Biochemist: Which surface of the target, the MmcQ protein from Bacillota, does this 69-residue minibinder cover?

The target sequence is: MERKELLAYIEQKYQVQAEYLWQKFPTYAVFRQQANRKWFALVMTVPAAKLGLSGQGSEELLNVKLDPELVGLLKQMPGFLPAYHMNKATWISIRLKQIAAEQIKDLLAQSYDLTQK

The starting binder is: MLTENELRLRPFPPSEEAFRAFVRRLRARRAAGLTANAIDDARYGGNEERYFNLVIDSPYDSADELFAQ

Here is the predicted structure of the unmutated complex.
């Protein structure tokens, strides 16, 4: 799934706008619950080297909050990484170009449900 | 007996047997209060922005490294 496609999907599906909180990291887009302002998604462009990956270039990542048992399972699967810059027990990083769009949308829905209170 | 959210997890475990065992563990963890929200609330007060800001302003690449100091 491409970054631009993902950003548009989240904004339309969940009726929220991406928030860009850091001038130093202009690609870091935060998505919050409207009622409680908790983060349910973070989209980032990160150099592959920062993620311990071989090769040149950057990765398009989506961070979502999930049940810790599922986080532990997903860390072992291709296309998932320990959460970049977030709690690695409760968040996971998804490599957007390696995971099917249907699966990304399902995990987003779980994160959105978890962060509602 | 499976919820819609539980059914969405079916593609991840490698077999139907593994999937059913995984769902049982999820339910046990939830009953014990070991949810993602409970963990984050206990550790970070549930404030993702403050937590993230501390990490990106530090020499560390993760919150686990930062809070191990």
């Amino acid at each position: 799934m491409e970054r631009k496609e993902l950003l548009a999907y989240i904004e339309q599906k969940y009726q929220v706008q991406a928030e860009y909180l850091w001038q130093k990291f202009p690609t870091y887009a935060v998505f919050r619950q409207q009622a409680n302002r908790k983060w349910f998604a973070l989209v980032m462009t990160v150099p592959a080297a920062k993620l311990g990956l071989s090769g040149q270039g950057s990765e398009e990542l989506l961070n979502v909050k999930l049940d810790p048992e599922l986080v532990g399972l997903l860390k072992q699967m291709p296309g998932f990484l320990p959460a970049y810059h977030m709690n690695k027990a409760t968040w996971i990083s998804i490599r957007l170009k390696q995971i099917a769009a249907e699966q990304i949308k399902d995990l987003l829905a779980q994160s959105y449900d978890l962060t509602q209170k | 007996m499976l919820t819609e959210n539980e059914l969405r997890l079916r593609p991840f475990p490698p077999s139907e047997e593994a999937f059913r065992a995984f769902v049982r563990r999820l339910r046990a963890r939830r009953a014990a209060g070991l949810t993602a929200n409970a963990i984050d609330d206990a550790r970070y007060g549930g404030n993702e922005e403050r937590y993230f800001n501390l990490v990106i302003d530090s020499p560390y690449d993760s919150a686990d490294e930062l809070f191990a100091q």

Structural biologist: The site spans helices, strands and loops, mixing aromatic and aliphatic patches with charged side chains. All structures and binding effects here are computed, not measured, and could be mistaken. Each candidate is built on and compared with the best design so far, the incumbent.

Biochemist: Should D41P be avoided?

Structural biologist: Yes, predicted binding drops. Neither version can be placed reliably on the target, so contacts offer no explanation. Binder Asp41 sits in helix 3, which proline may disrupt because it lacks a backbone amide hydrogen.

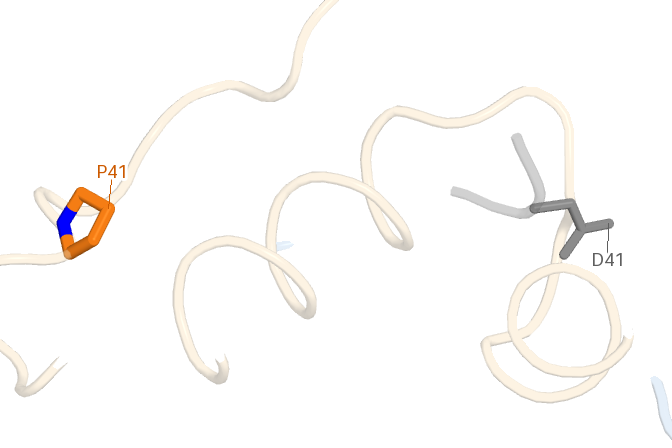
D41P, with the old binder overlaid on the new pose, the old side chain gray and the new orange; target residues, otherwise blue, are too distant to appear. Here and below, any dashes link polar atoms that lie close in one sampled model; the discussion ignores those that don't recur across predictions.

Biochemist: Suppose I claim that D40L improves on the incumbent. Do you agree?

Structural biologist: I disagree; it is predicted to bind worse. Leucine replaces a carboxylate in helix 3 with a hydrocarbon that cannot form salt bridges, but with both poses uncertain, I can't identify a lost partner.

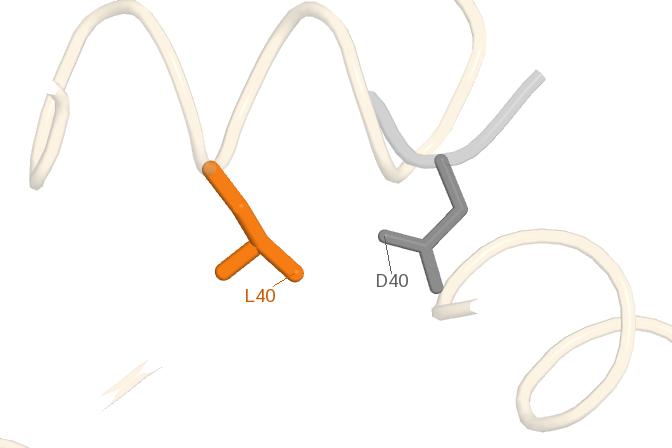
D40L, with the old binder overlaid on the new pose and no target residue near enough to draw.

Biochemist: After F12I, R30T, F52L and D61L, does the binder hold on more or less avidly?

Structural biologist: Less avidly, the prediction suggests, so the starting design stays. Helices 1 and 4 each lose an aromatic ring, while helix 2 and a loop each lose a charge. There is no dependable pose to interpret, and no substitution can be blamed individually.

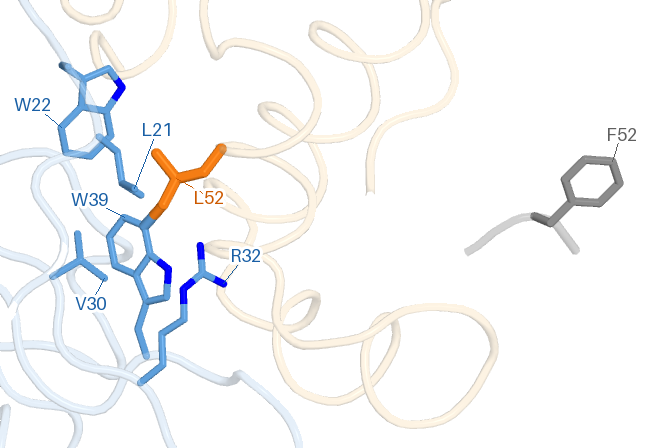
F52L, with the old binder overlaid on the new pose, near target Leu21, Trp22 and Trp39.

Biochemist: Frankly, is L26R bad news for binding?

Structural biologist: No, good news: predicted binding rises, and this becomes the incumbent. The leucine version has no settled placement, whereas Arg26, in binder helix 2, lies against target Asp67 and forms a salt bridge. A positive charge plausibly helps locate the helix on this acidic patch.

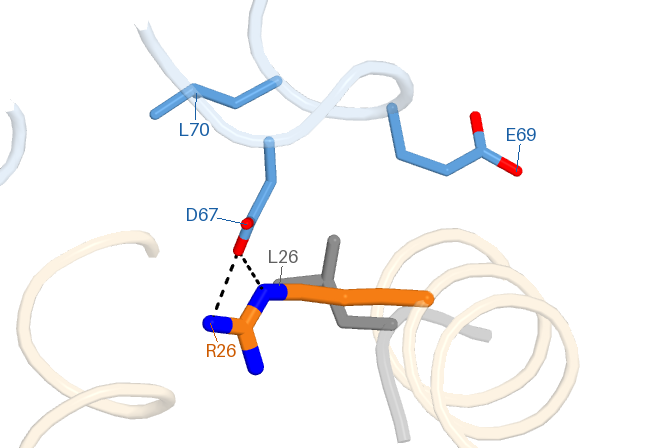
L26R beside target Asp67, Glu69 and Leu70.

Biochemist: Is the E48P version a better binder than that incumbent?

Structural biologist: No, it is predicted to be far poorer. Binder Glu48, in helix 4, pairs with target Lys38 and rests against Trp39 and Met86. With proline, the pose becomes uncertain. Losing the charge and constraining the backbone could both contribute.

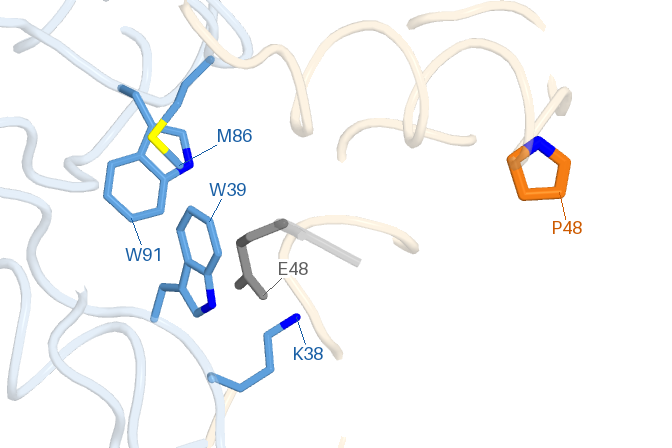
E48P superimposed on the earlier pose, near target Lys38, Trp39 and Met86.

Biochemist: In which direction does I56W push binding?

Structural biologist: Sharply downward, in the prediction. Ile56, also in binder helix 4, nestles against target Trp22 and Phe25, and the tryptophan candidate has no reliable placement. An aromatic neighborhood suits hydrophobic side chains, but an indole may be too bulky here.

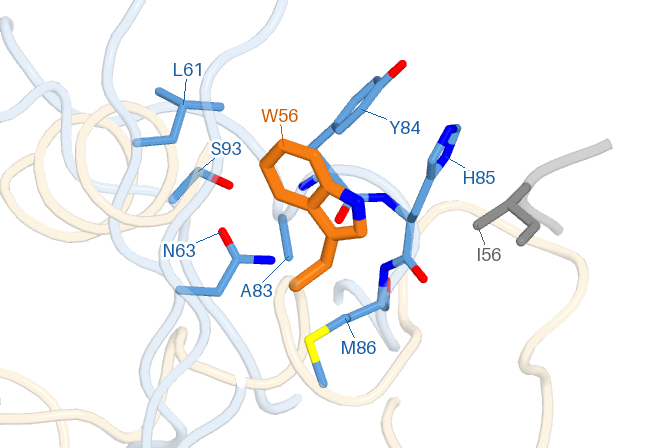
I56W superimposed on the earlier pose, near target Tyr84, His85 and Met86.

Biochemist: Should the combination R43N, N47Q, E49Q and D61Q be avoided?

Structural biologist: Yes, computed binding drops steeply. In the incumbent, binder Arg43 only grazes target Asn87, and binder Asn47 has no consistent partner. The binder's acids do more: Glu49 forms a salt bridge with target Arg32, while loop residue Asp61 forms one with target Lys88 and hydrogen-bonds to His85. Neutralizing them may explain why the pose becomes doubtful, though neither change is isolated.

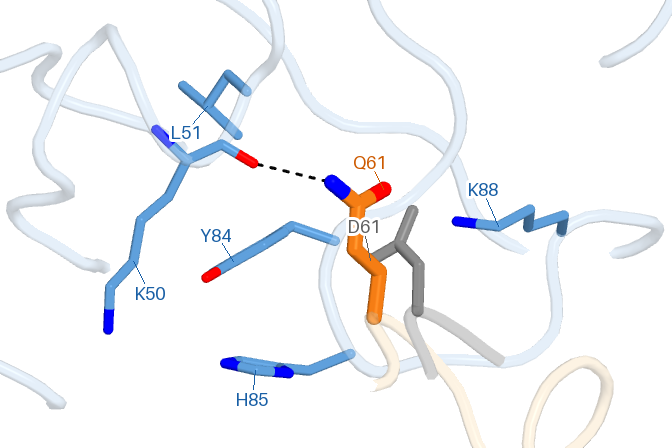
D61Q with target Tyr84, His85 and Lys88.

Biochemist: Agree or disagree: E48R, F52L, N53Q and Y60S together make a better binder?

Structural biologist: Disagree; modelled binding is worse. Binder Phe52 sits among target Trp22, Tyr28, Trp39, Leu42, Met44, His85 and Met86, a pocket that leucine may fill less well. Binder Asn53 hydrogen-bonds to target Trp22, and binder Tyr60 just brushes target His85. E48R also reverses the charge facing target Lys38. Any of these could matter, and the candidate's own contacts are unresolved.

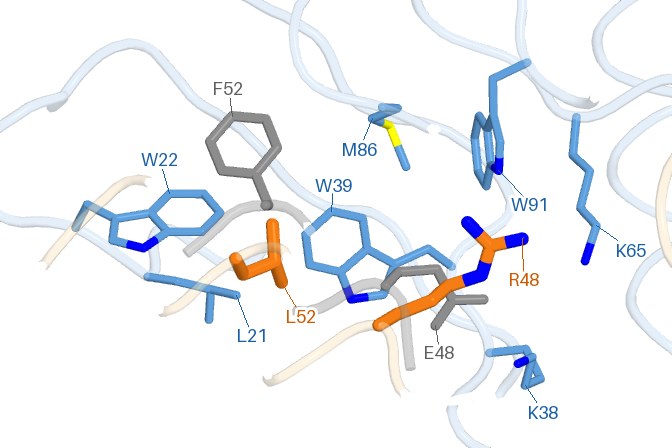
F52L and E48R superimposed on the earlier pose, near target Trp22, Lys38, Trp39 and Met86.

Biochemist: With F12I, F22M, E48L and I56F, is binding more or less avid?

Structural biologist: Much less avid, by prediction. Binder Phe12 covers target Leu70, Leu73, Leu74 and Gln103, and binder Phe22 shares that leucine patch. This candidate gives up both rings, removes the acid at 48 and enlarges residue 56. No clear pose remains, perhaps because several parts of the interface are disturbed together.

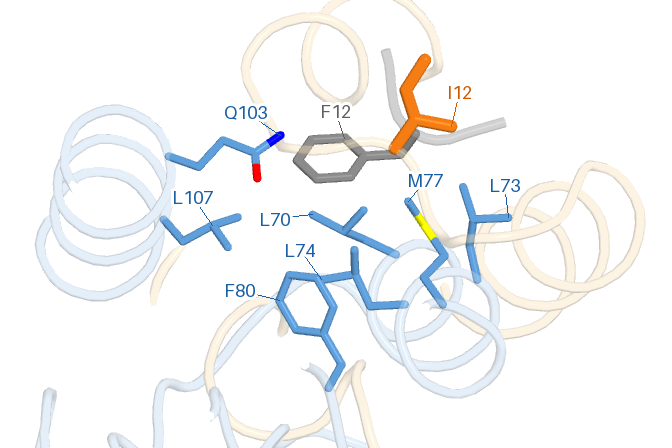
F12I superimposed on the earlier pose, near target Leu70, Leu73, Leu74 and Gln103.

Biochemist: Does A36Y spell trouble for binding?

Structural biologist: Yes, predicted binding suffers badly. Ala36, in binder helix 3, tucks against target Lys65, Thr90 and Leu114. The tyrosine version cannot be positioned with confidence, and I infer that a space suited to a methyl group cannot take a phenol ring.

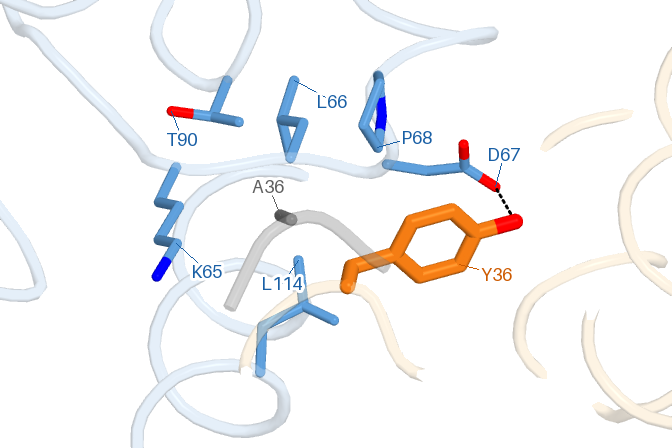
A36Y among target Lys65, Thr90 and Leu114.

Biochemist: Does E48I make a better binder than the incumbent?

Structural biologist: No, a far poorer one is predicted. Isoleucine could in principle lean on target Trp39 and Met86, but cannot replace the salt bridge to Lys38, and the pose is again unresolved. Since proline also fares badly, as do combinations containing arginine or leucine here, glutamate's charge or hydrogen bonding probably matters.

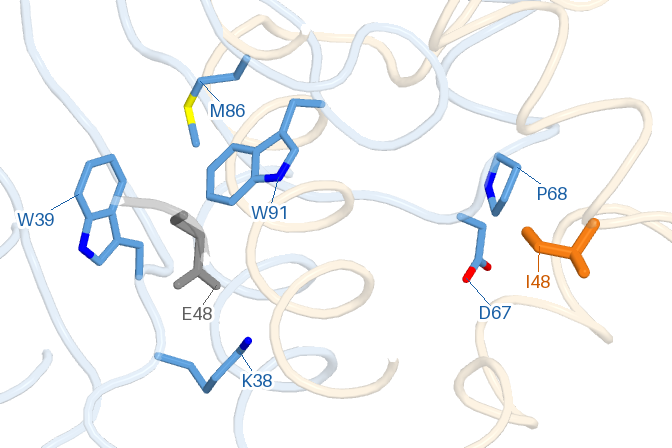
E48I superimposed on the earlier pose, near target Lys38, Trp39 and Met86.

Biochemist: Which way do Y44T, V55A, S62D and D64P move binding?

Structural biologist: Upward, in the model, and all four join L26R in the incumbent. Binder residue 55, in helix 4, touches target His85 as either valine or alanine. Position 44 in helix 3 and loop positions 62 and 64 make no lasting target contact before or after.

Elsewhere, binder Arg43 settles against target Asn87, and binder Glu48 gains a hydrogen bond to the target's Trp39 backbone while leaving Met86. Less favorably, binder Arg29 stops packing against target Glu69, and binder Arg30 approaches the similarly charged target Lys117. The benefit may be indirect, and no single substitution earns the credit.

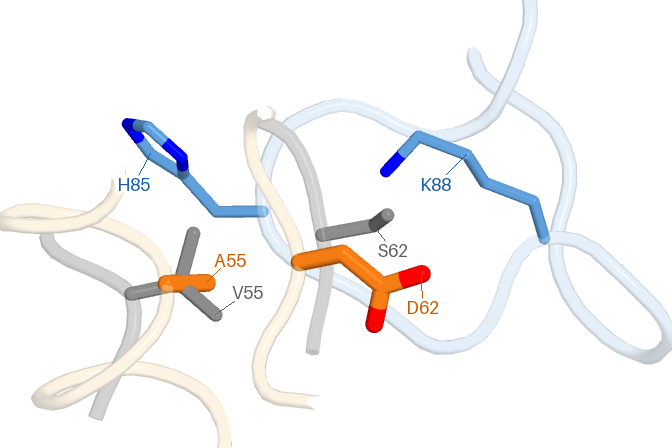
V55A and S62D with target His85 and Lys88.

Biochemist: Is E49M a substitution to avoid?

Structural biologist: Yes, expected binding falls a long way. Glu49, in binder helix 4, lies against target Leu21 and Trp39. Methionine looks compatible with those neighbors, yet yields no trustworthy pose. Attraction to target Arg32 might matter, but that earlier salt bridge is absent from this incumbent, so the contacts don't fully explain it.

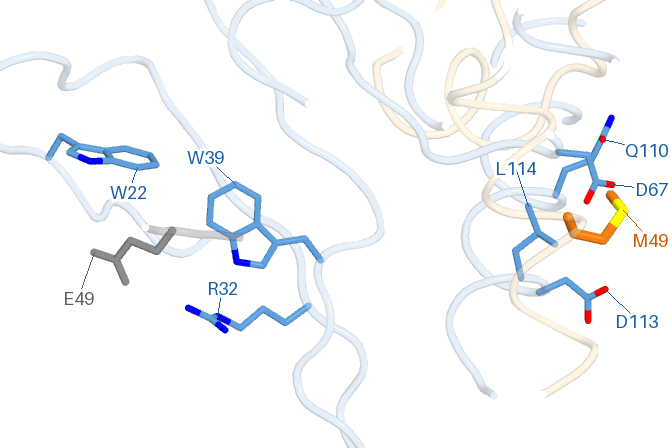
E49M superimposed on the earlier pose, with target Trp22, Arg32 and Trp39.

Biochemist: Take the claim that P13F beats the incumbent. Do you agree?

Structural biologist: I agree; it is predicted to bind far better and is carried forward. This binder loop position touches target Leu73 before and after. Phenylalanine may cover that leucine better, or removing proline may relax the loop. Binder Arg30 also moves clear of target Lys117, binder Asp61 shifts its packing from target Tyr84 to Lys88, and binder Phe12 leaves target Leu70. These modest shifts don't clearly account for so large a gain.

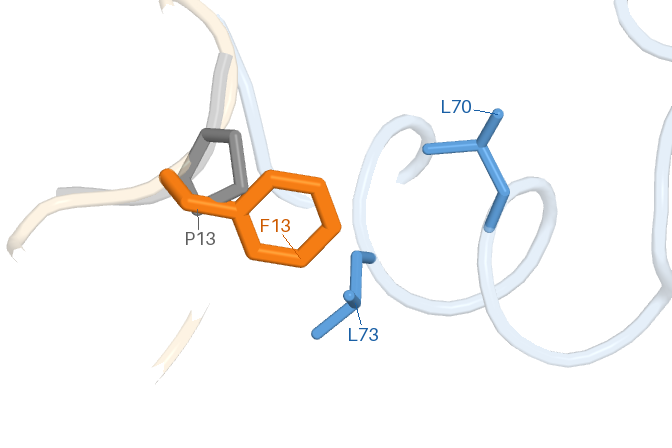
P13F, with the old binder overlaid on the new pose, beside target Leu70 and Leu73.

Biochemist: After R26T, does it bind more or less avidly?

Structural biologist: Far less avidly, according to the prediction. Binder Arg26 now lies along target Asp67 and hydrogen-bonds to Gln110. Threonine, like the original leucine, leaves the placement uncertain, which suggests that arginine's combination of reach, charge and hydrogen-bond donors suits this spot.

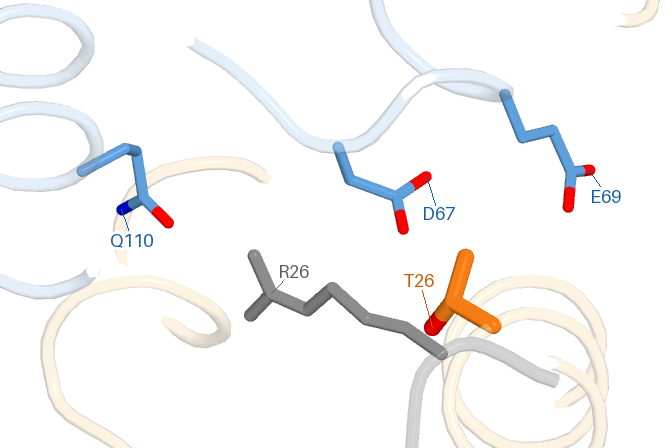
R26T superimposed on the earlier pose, near target Asp67, Glu69 and Gln110.

Biochemist: Are R8L, I39E, R43A and I56V bad news together?

Structural biologist: Yes, modelled binding suffers greatly. In binder helix 1, Leu8 still touches target Asp106 but loses arginine's salt bridge. In helix 3, Glu39 only skims target Pro68 and Thr90, and Ala43 only skims target Asn87, where their predecessors pack. Binder Val56 keeps target His85 and adds Phe25.

Binder Asn5 and Asn37 also lose hydrogen bonds to target Gln110 and Leu114, respectively. Gains elsewhere, including a salt bridge from binder Arg26 to target Asp67, apparently don't compensate, though the blame can't be apportioned.

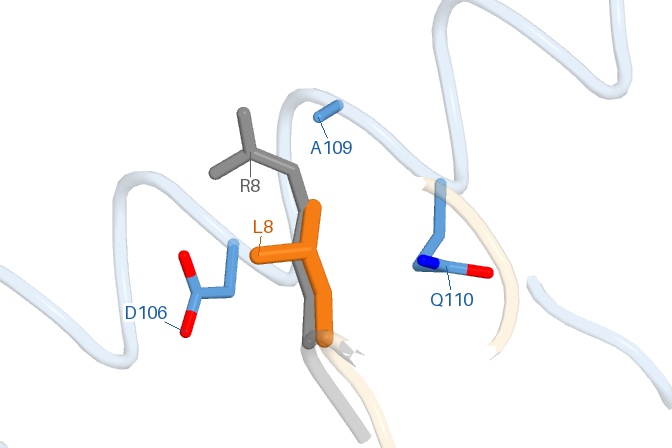
R8L beside target Asp106, Ala109 and Gln110.

Biochemist: Which design comes out best overall?

Structural biologist: The one carrying P13F, L26R, Y44T, V55A, S62D and D64P. It has a confidently modelled interface and is predicted to bind far better than the start.

Its sequence is: MLTENELRLRPFFPSEEAFRAFVRRRRARRAAGLTANAIDDARTGGNEERYFNLAIDSPYDDAPELFAQ

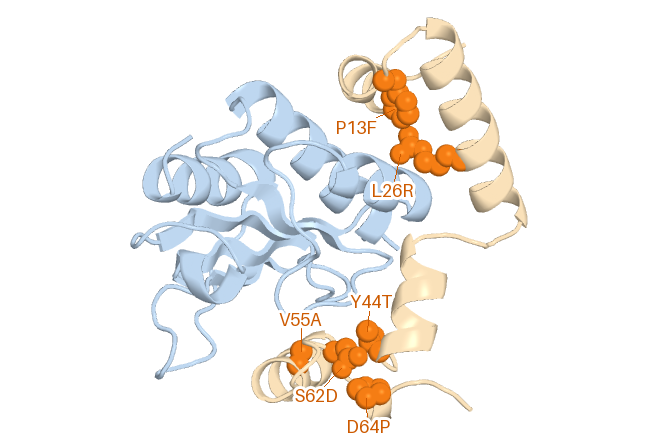
The whole final complex, with the target pale blue, the binder pale orange and side chains that differ from the start as orange spheres.

Biochemist: So what does this target want from a binder?

Structural biologist: The predictions favor hydrophobic packing bordered by matched charges. Binder Phe12, Phe13 and Phe22 cover the target's leucine-rich helical patch, while Arg8, Arg25, Arg26, Arg29 and Arg30 meet its acids. Of these, Phe13 and Arg26 have support from single substitutions.

Across the site, the favored binder puts an aromatic Phe52 in the pocket around target Trp22 and Trp39, with Glu48 and Glu49 alongside. Its Asp40, Asp41 and Asp61 pair with target Lys65, Lys38 and Lys88, respectively. The case for Phe52 and Asp61 rests on contacts and grouped substitutions, so it is less direct.

The predictions also favor a small residue at binder position 36 and a moderate aliphatic one at 56. They argue against large rings at either, proline at helical positions 41 and 48, and trading the interface acids for hydrophobic side chains, even beside hydrophobic target residues.